# Refining a minibinder against a BclA C-terminal domain

The target is a BclA C-terminal domain-containing protein from the Bacillus cereus group: MPLDTNVLLTTGITHTPGSSVINLEAGTYLIEYNTVSQAPGAIFVSTRVLLNGITINGGSVVSPEVAVGRFQSLSSGLIIIAPNPINTLEIAADSLGGNIYNSQFADIPNVSVRIVKLA

The starting design is a three-helix minibinder of 70 residues: SKKLLIELAVKLNRSIRKRIYKKYNPDYKDDDDYEEFDKYQDKQFHEQLENLSEEVIQKVIDIFIARLLQ

Folding the sequences together gives this model.
């Protein structure tokens, strides 16, 4: 998902606005994210966190419908260990039924990510 | 003890999740439909913290407290 974002940047975390990819140097990180998706006709929306293209445990969320066709995924307190000198982090979303669209709610971003390097 | 630090971090993390959820869902009510989901996330976070030092866990706690004071 493209980030339009609440990324809290510290040394070794970089992101190009509009990109789905956050770059991390090696380290231990605290991750928090929330998404808002419009998916008319969907049963649920799921989100997951990819580290170096691999889905990581504990980062996956199945979102309930919070209003007609609106789904929110929320994860906080996710600990990741980025092992390589350069790592990629992404948040991916899928739906069961329907199609996912960018949220059109003006006061709510589609994706918000906060990252703090712990060590 | 490390166990007490982990339990605190898990409680603070749940408080942050509730704050974020209420921010974007003003009609949000604490109900049982979300409780099983919160339990799953709490368990995952607890297990992740067990692999960290007390110093790093304290850092997480300090970050969460700062977030909650905003």
């Amino acid at each position: 998902m493209p980030l339009d974002t609440n990324v809290l940047l510290t040394t070794g975390i970089t992101h190009t606005p509009g990109s789905s990819v956050i770059n991390l140097e090696a380290g231990t990180y605290l991750i928090e994210y929330n998404t808002v998706s419009q998916a008319p006709g969907a049963i649920f929306v799921s989100t997951r966190v990819l580290l170096n293209g691999i889905t990581i445990n504990g980062g996956s969320v199945v979102s309930p419908e919070v209003a007609v066709g609106r789904f929110q995924s929320l994860s906080s307190g996710l600990i990741i260990i980025a092992p390589n000198p350069i790592n990629t982090l992404e948040i991916a979303a899928d739906s069961l039924g329907g199609n996912i669209y960018n949220s059109q709610f003006a006061d709510i971003p589609n994706v918000s990510v906060r990252i703090v390097k712990l060590a | 003890s490390k166990k007490l630090l982990i339990e605190l971090a898990v409680k603070l993390n749940r408080s942050i999740r509730k704050r974020i959820y209420k921010k974007y869902n003003p009609d949000y009510k604490d109900d049982d439909d979300y409780e099983e989901f919160d339990k799953y996330q709490d368990k995952q976070f607890h297990e992740q913290l067990e692999n960290l030092s007390e110093e790093v866990i304290q850092k997480v706690i300090d970050i969460f407290i700062a977030r909650l004071l905003q």

The site lies mainly on the target's β-strands. Binder helix 1 meets the stretch around target Leu74 and Ser76, helix 2 crosses toward target Ile79, and helix 3 covers target Leu30, Val116 and Leu118. All structures and outcomes here are computed predictions, and real binding may differ.

## Helix 1 and the serine-rich strand

Round 1 puts glutamate in place of Tyr21, whose ring rests on target Val66, Gln72 and Leu74. The variant's predicted affinity rises far above that of the starting design. Glu21 lies along target Ser73, Leu74 and Ser75 and hydrogen-bonds to the Ser75 backbone, while binder Arg17 moves onto target Ser75 and Ser76. A slimmer, polar side chain probably fits this strand better than the ring. The edit is kept.

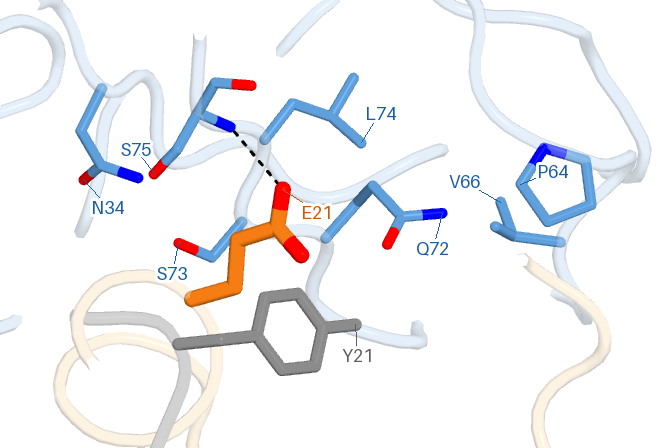
Glutamate in place of Tyr21 near target Ser73 to Ser75, with the old side chain gray, the new orange and target residues blue. Dashes in these pictures mark polar contacts in a single prediction; the description keeps to bonds found in a majority of the models.

Round 2 puts asparagine in place of Arg17 and leucine in place of Glu21, both of which touch target Ser75. The pair is predicted to be neutral for binding relative to the best design so far, and is dropped. Leu21 loses the backbone hydrogen bond, but Asn17 bonds to target Ser75 and the Ser76 backbone, which may compensate.

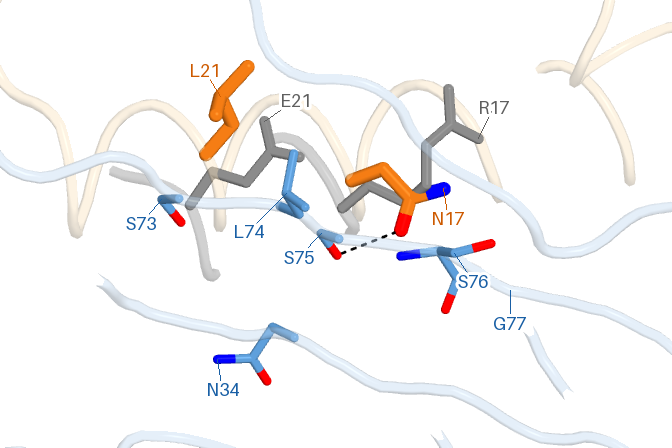
Asparagine in place of Arg17 and leucine in place of Glu21, along target Ser73 to Gly77.

Round 3 puts tyrosine back in place of Glu21, on the same strand, and leucine in place of Val60, which touches target Leu118. According to the model, this greatly diminishes binding. The binder shifts, Leu60 adds target Leu30, and Tyr21 touches only target Leu74. Round 1 points to the tyrosine as the likely cause, though leucine may contribute.

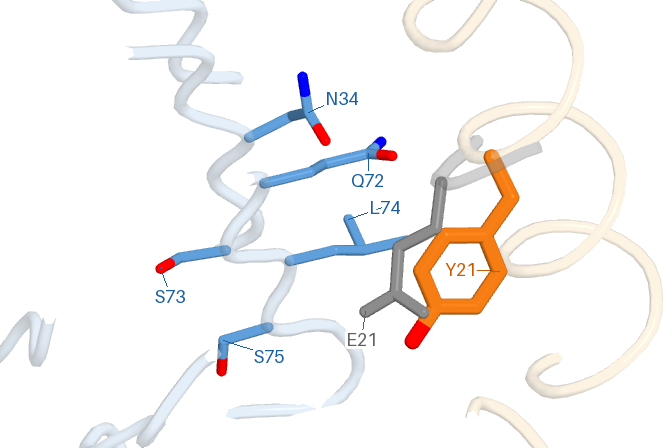
Tyrosine in place of Glu21, near target Gln72 to Ser75.

Round 4 puts glutamate in place of Arg17, against target Ser75 and Ser76, and isoleucine in place of Phe45, which covers target Leu30, Gly77, Leu78 and Ile79 from helix 2. The expected result is a far poorer binder. Glu17 gains hydrogen bonds to the strand, but binder Glu21 loses its bond to target Ser75, and Ile45 only grazes the surface. Either edit could be responsible.

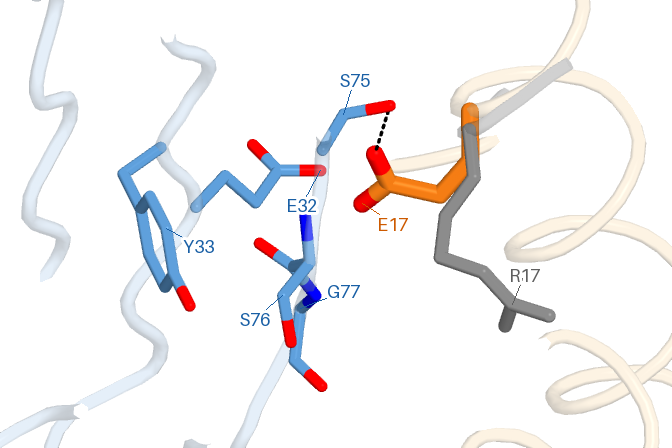
Glutamate in place of Arg17, near target Glu32 and Ser75 to Gly77.

## The end of helix 1 and its loop

Round 5 puts aspartate in place of Asn25, which touches target Phe71 and Ser73, and proline in place of Asp32, which has no stable contact. Modelled binding is about the same as for the best design so far, and neither edit is kept. Asp25 forms a salt bridge with target Arg70, perhaps too exposed to water to add much.

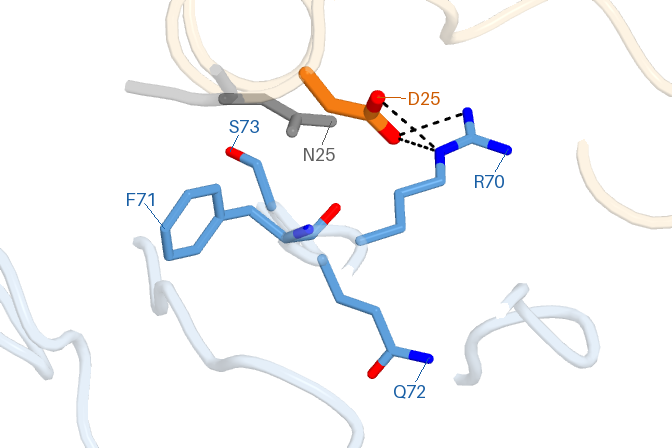
Aspartate in place of Asn25, near target Arg70 to Ser73.

Round 6 puts aspartate in place of Glu21, which spans target Ser73 to Ser75. Predicted affinity stays about level, and glutamate remains. Asp21 preserves the bond to the target's Ser75 backbone and also bonds to the Ser73 and Ser75 side chains, suggesting that a carboxylate of either length serves.

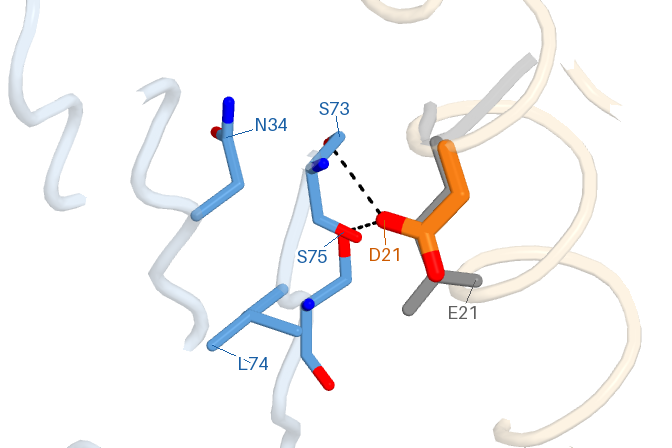
Aspartate in place of Glu21, near target Ser73 to Ser75.

## The face of helix 2

Round 7 puts tyrosine in place of Phe45, on the patch around target Leu30 and Ile79, and phenylalanine in place of Leu49, also on Ile79. The pair is predicted to be highly detrimental. Phe49 still reaches Ile79, but Tyr45 retains only target Gly77. The hydroxyl may suit this nonpolar patch poorly, or the rings may crowd each other.

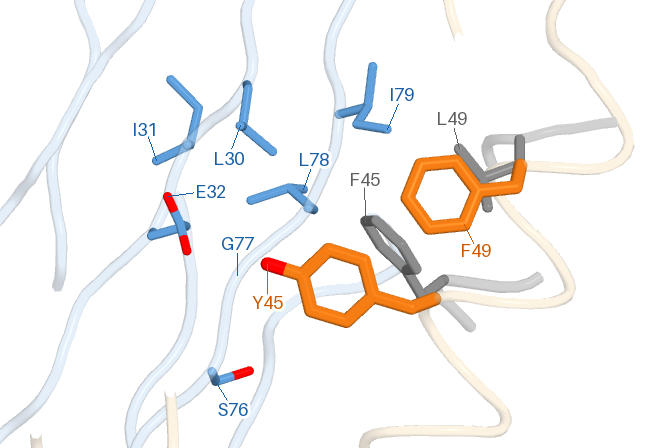
Tyrosine in place of Phe45 and phenylalanine in place of Leu49, near target Leu30, Gly77 and Ile79.

Round 8 puts arginine in place of Gln48, which lies on target Leu78 and Ile79 and bonds to the latter's backbone. By the model's account, binding falls sharply. Arg48 adds backbone bonds to target Asn57 and Gly58, but binder Phe45 leaves target Leu30 and binder Glu21 loses its bond to target Ser75. Accommodating the longer side chain probably disturbs contacts elsewhere.

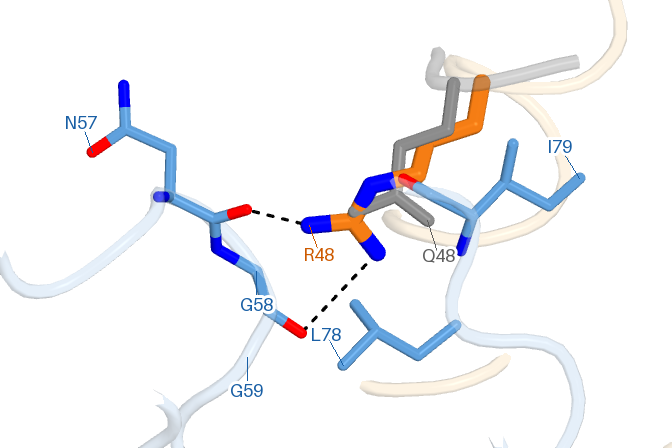
Arginine in place of Gln48, near target Asn57, Gly58 and Ile79.

Round 9 puts aspartate in place of Asn25, beside target Phe71 and Ser73, and tyrosine in place of Phe37, which lies on target Val62, Ser63 and Pro64. The prediction is a better binder than the best design so far. Tyr37 touches target Pro64 and Leu74 and bonds to the Ser75 backbone, while binder Gln44 gains backbone bonds to target Gly59 and Ser60. Asp25 touches only Ser73. The new hydroxyl is a plausible contributor, but tyrosine is not tested alone. Both edits are carried forward.

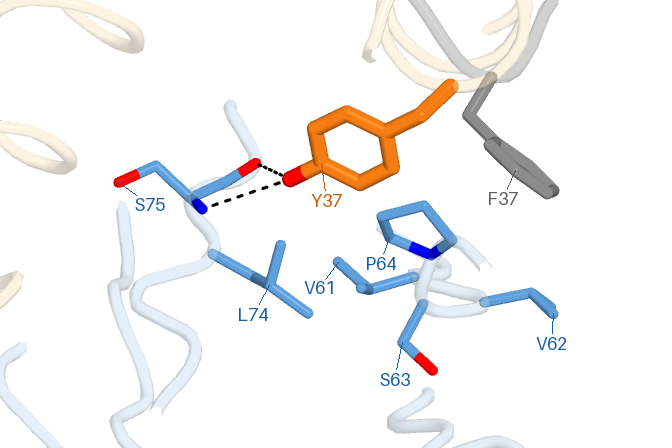
Tyrosine in place of Phe37, near target Pro64, Leu74 and Ser75.

## The middle of helix 1

Round 10 puts histidine in place of Arg17, which rests on target Ser75 and Ser76. With histidine there, modelled binding is weaker. His17 hydrogen-bonds along target Ser75 to Gly77, but binder Tyr24 loses target Pro109, and binder Pro26 loses target Phe105 and Ile108. These distant losses may outweigh the local gain.

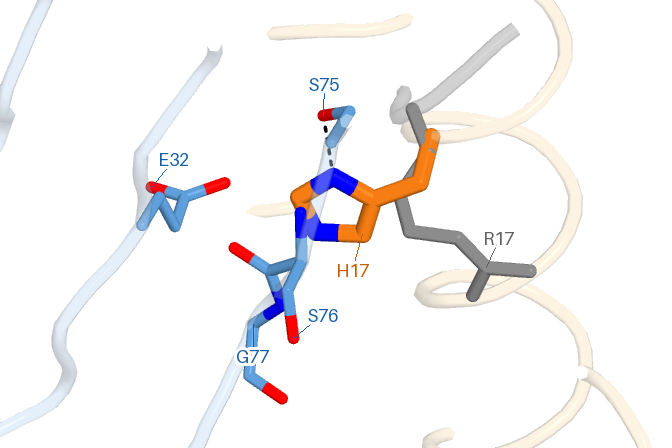
Histidine in place of Arg17, near target Glu32 and Ser75 to Gly77.

Round 11 puts threonine in place of Arg17, against the same serines. Predicted affinity sinks below that of the best design so far. Thr17 still touches both, so local contacts do not explain the drop, although binder Pro26 again loses target Phe105.

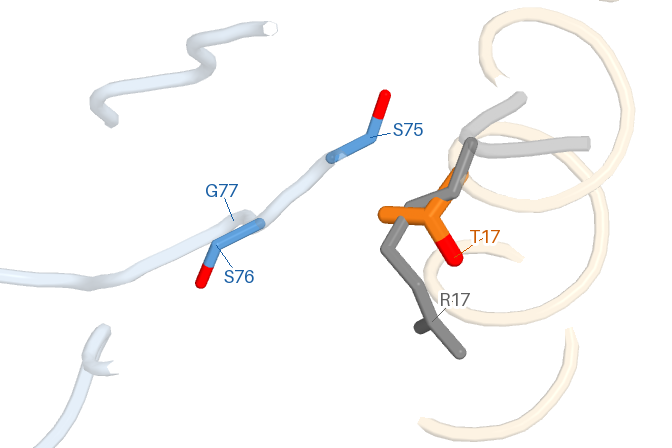
Threonine in place of Arg17, near target Ser75 to Gly77.

## Helix 2 and its neighbours

Round 12 puts tryptophan in place of Gln48, which now bonds to the backbone of target Asn57 and Ile79. The edit is expected to be very harmful to binding. Trp48 settles on target Leu30, Gly77 and Leu78, and the binder shifts, rearranging the contacts of helix 1. As with arginine, the side chain is probably too large.

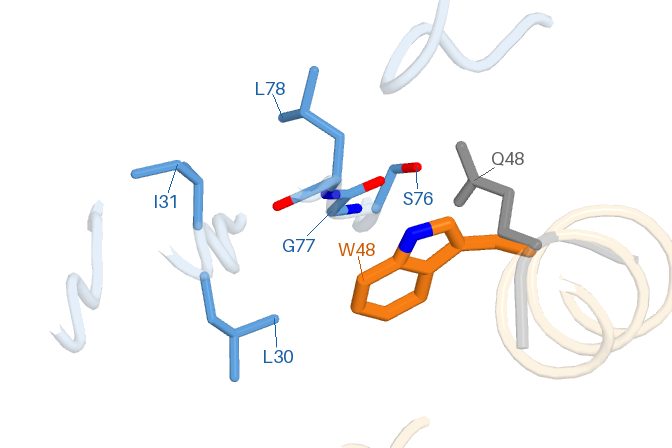
Tryptophan in place of Gln48 near target Leu30, Gly77 and Leu78, with the old binder overlaid on the new pose.

Round 13 puts proline in place of Asp25, which touches target Ser73, and methionine in place of Gln41, which hydrogen-bonds to target Ser76 and the Ser60 backbone. The model indicates greatly diminished binding. Pro25 only brushes target Phe71, and Met41 touches target Val61 and Ser76 without those bonds. The lost polar bridge, a stiffened loop, or both may be responsible.

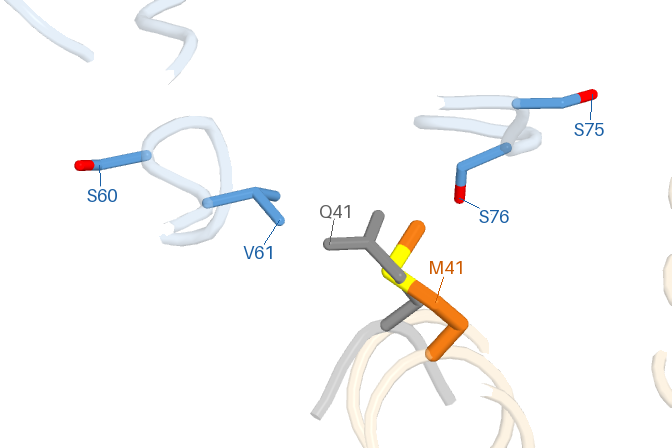
Methionine in place of Gln41, near target Ser60, Val61 and Ser76.

Round 14 puts glutamate in place of Asp32, now salt-bridged to target Arg70, and valine in place of Leu52, on target Ile79. The variant is predicted to be on par with the best design so far and is set aside. Val52 keeps its contact while Glu32 loses the bridge, which therefore seems dispensable.

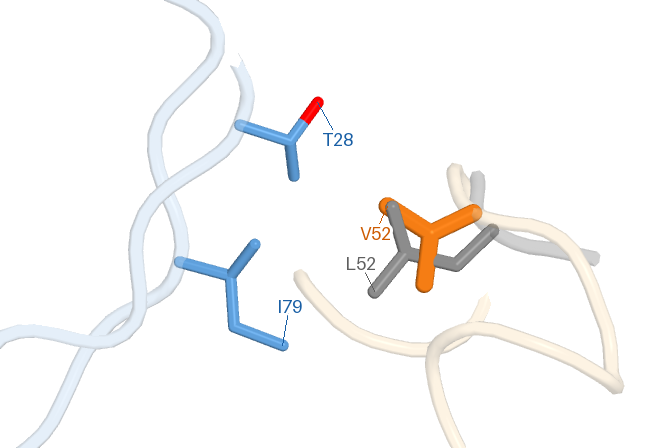
Valine in place of Leu52, near target Thr28 and Ile79.

Round 15 puts leucine in place of Glu21, bonded to target Ser73 and Ser75, and methionine in place of Gln44, bonded to the backbone of target Gly59 and Ser60. With both present, computed binding is far weaker. Leu21 touches only target Leu74, and Met44 only target Gly58. Losing hydrogen bonds at both positions probably matters, and unlike round 2, there is no binder Asn17 to compensate.

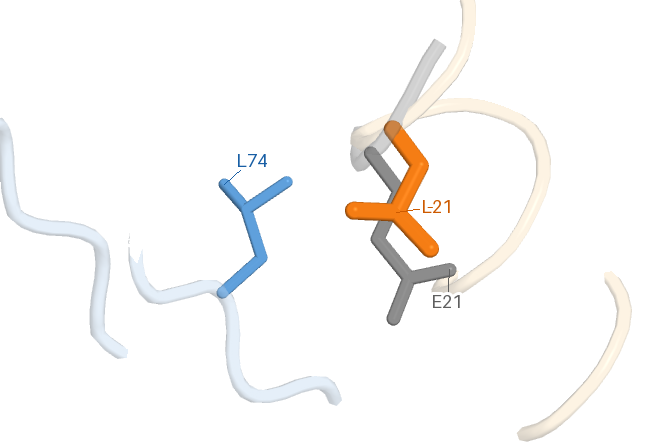
Leucine in place of Glu21 near target Leu74, with the old binder overlaid on the new pose.

## The rim of the interface

Round 16 puts asparagine in place of both Tyr24, which lies on target Ile108 and Pro109, and Phe64, which touches target Leu30. Predicted affinity holds about level, and the aromatic residues stay. Asn24 keeps Ile108 and bonds to target Asn34, while binder Val60 reaches Leu30 as Asn64 nearly leaves it. These gains may offset the missing rings.

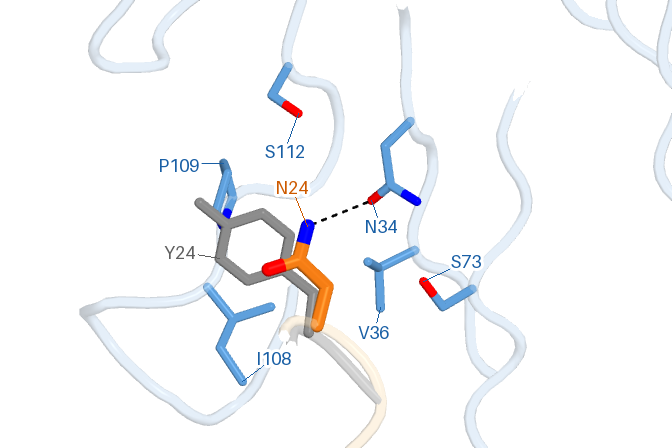
Asparagine in place of Tyr24, near target Asn34, Ile108 and Pro109.

Round 17 puts serine in place of Asp27, which touches target Phe71 and bonds to its backbone. The edit is predicted to be neutral and is not kept. Ser27 makes no lasting contact, suggesting that this loop interaction contributes little.

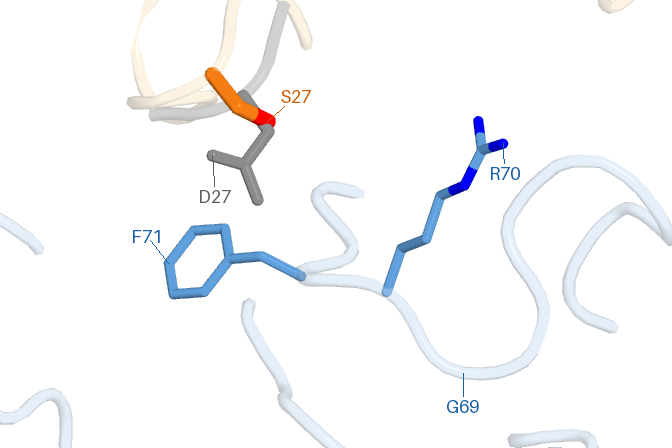
Serine in place of Asp27, near target Gly69 to Phe71.

## Helix 2 and the glycine-rich loop

Round 18 puts aspartate in place of Gln44, bonded to target Gly59 and Ser60, and isoleucine in place of Gln48, bonded to target Asn57 and Ile79. The model suggests little effect on binding, and the glutamines remain. Asp44 retains the Gly59 backbone bond, and Ile48 nestles against target Gly58, Leu78 and Ile79. Modest size may matter more than hydrogen bonding at binder position 48.

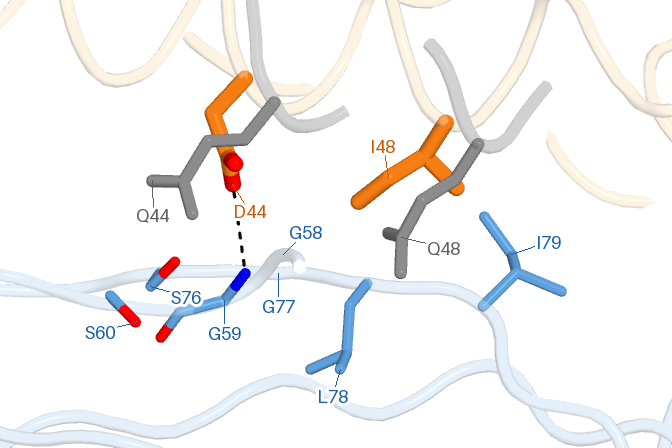
Aspartate in place of Gln44 and isoleucine in place of Gln48, near target Gly58, Gly59 and Ile79.

## The interface as a whole

The best design overall comes from round 9, carries Glu21, Asp25 and Tyr37, and is predicted to bind far better than the start: SKKLLIELAVKLNRSIRKRIEKKYDPDYKDDDDYEEYDKYQDKQFHEQLENLSEEVIQKVIDIFIARLLQ

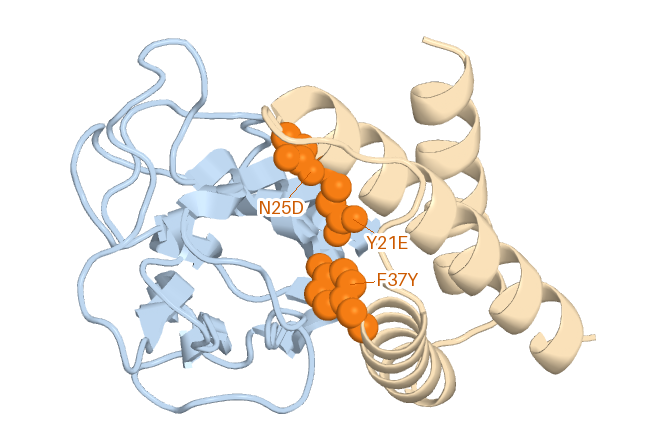
The final complex, with the target pale blue, the binder pale orange and side chains changed from the start as orange spheres.

The predictions favor a binder that meets the target's strand and loop backbone with polar groups. The clearest preference is glutamate or aspartate over tyrosine at binder position 21, facing target Ser75. Binder Tyr37, favored together with Asp25, bonds to the same serine. Paired edits suggest keeping hydrogen-bonding side chains at binder positions 41 and 44, and arginine fares better than histidine or threonine at 17.

Over target Leu30 and Ile79, the predictions favor phenylalanine at binder position 45, again on paired evidence, and a medium-sized residue at 48, avoiding arginine and tryptophan. Binder positions 24, 27, 32, 52 and 64 appear more tolerant. Extra hydrogen bonds are no guarantee of stronger predicted binding, especially when contacts elsewhere are lost.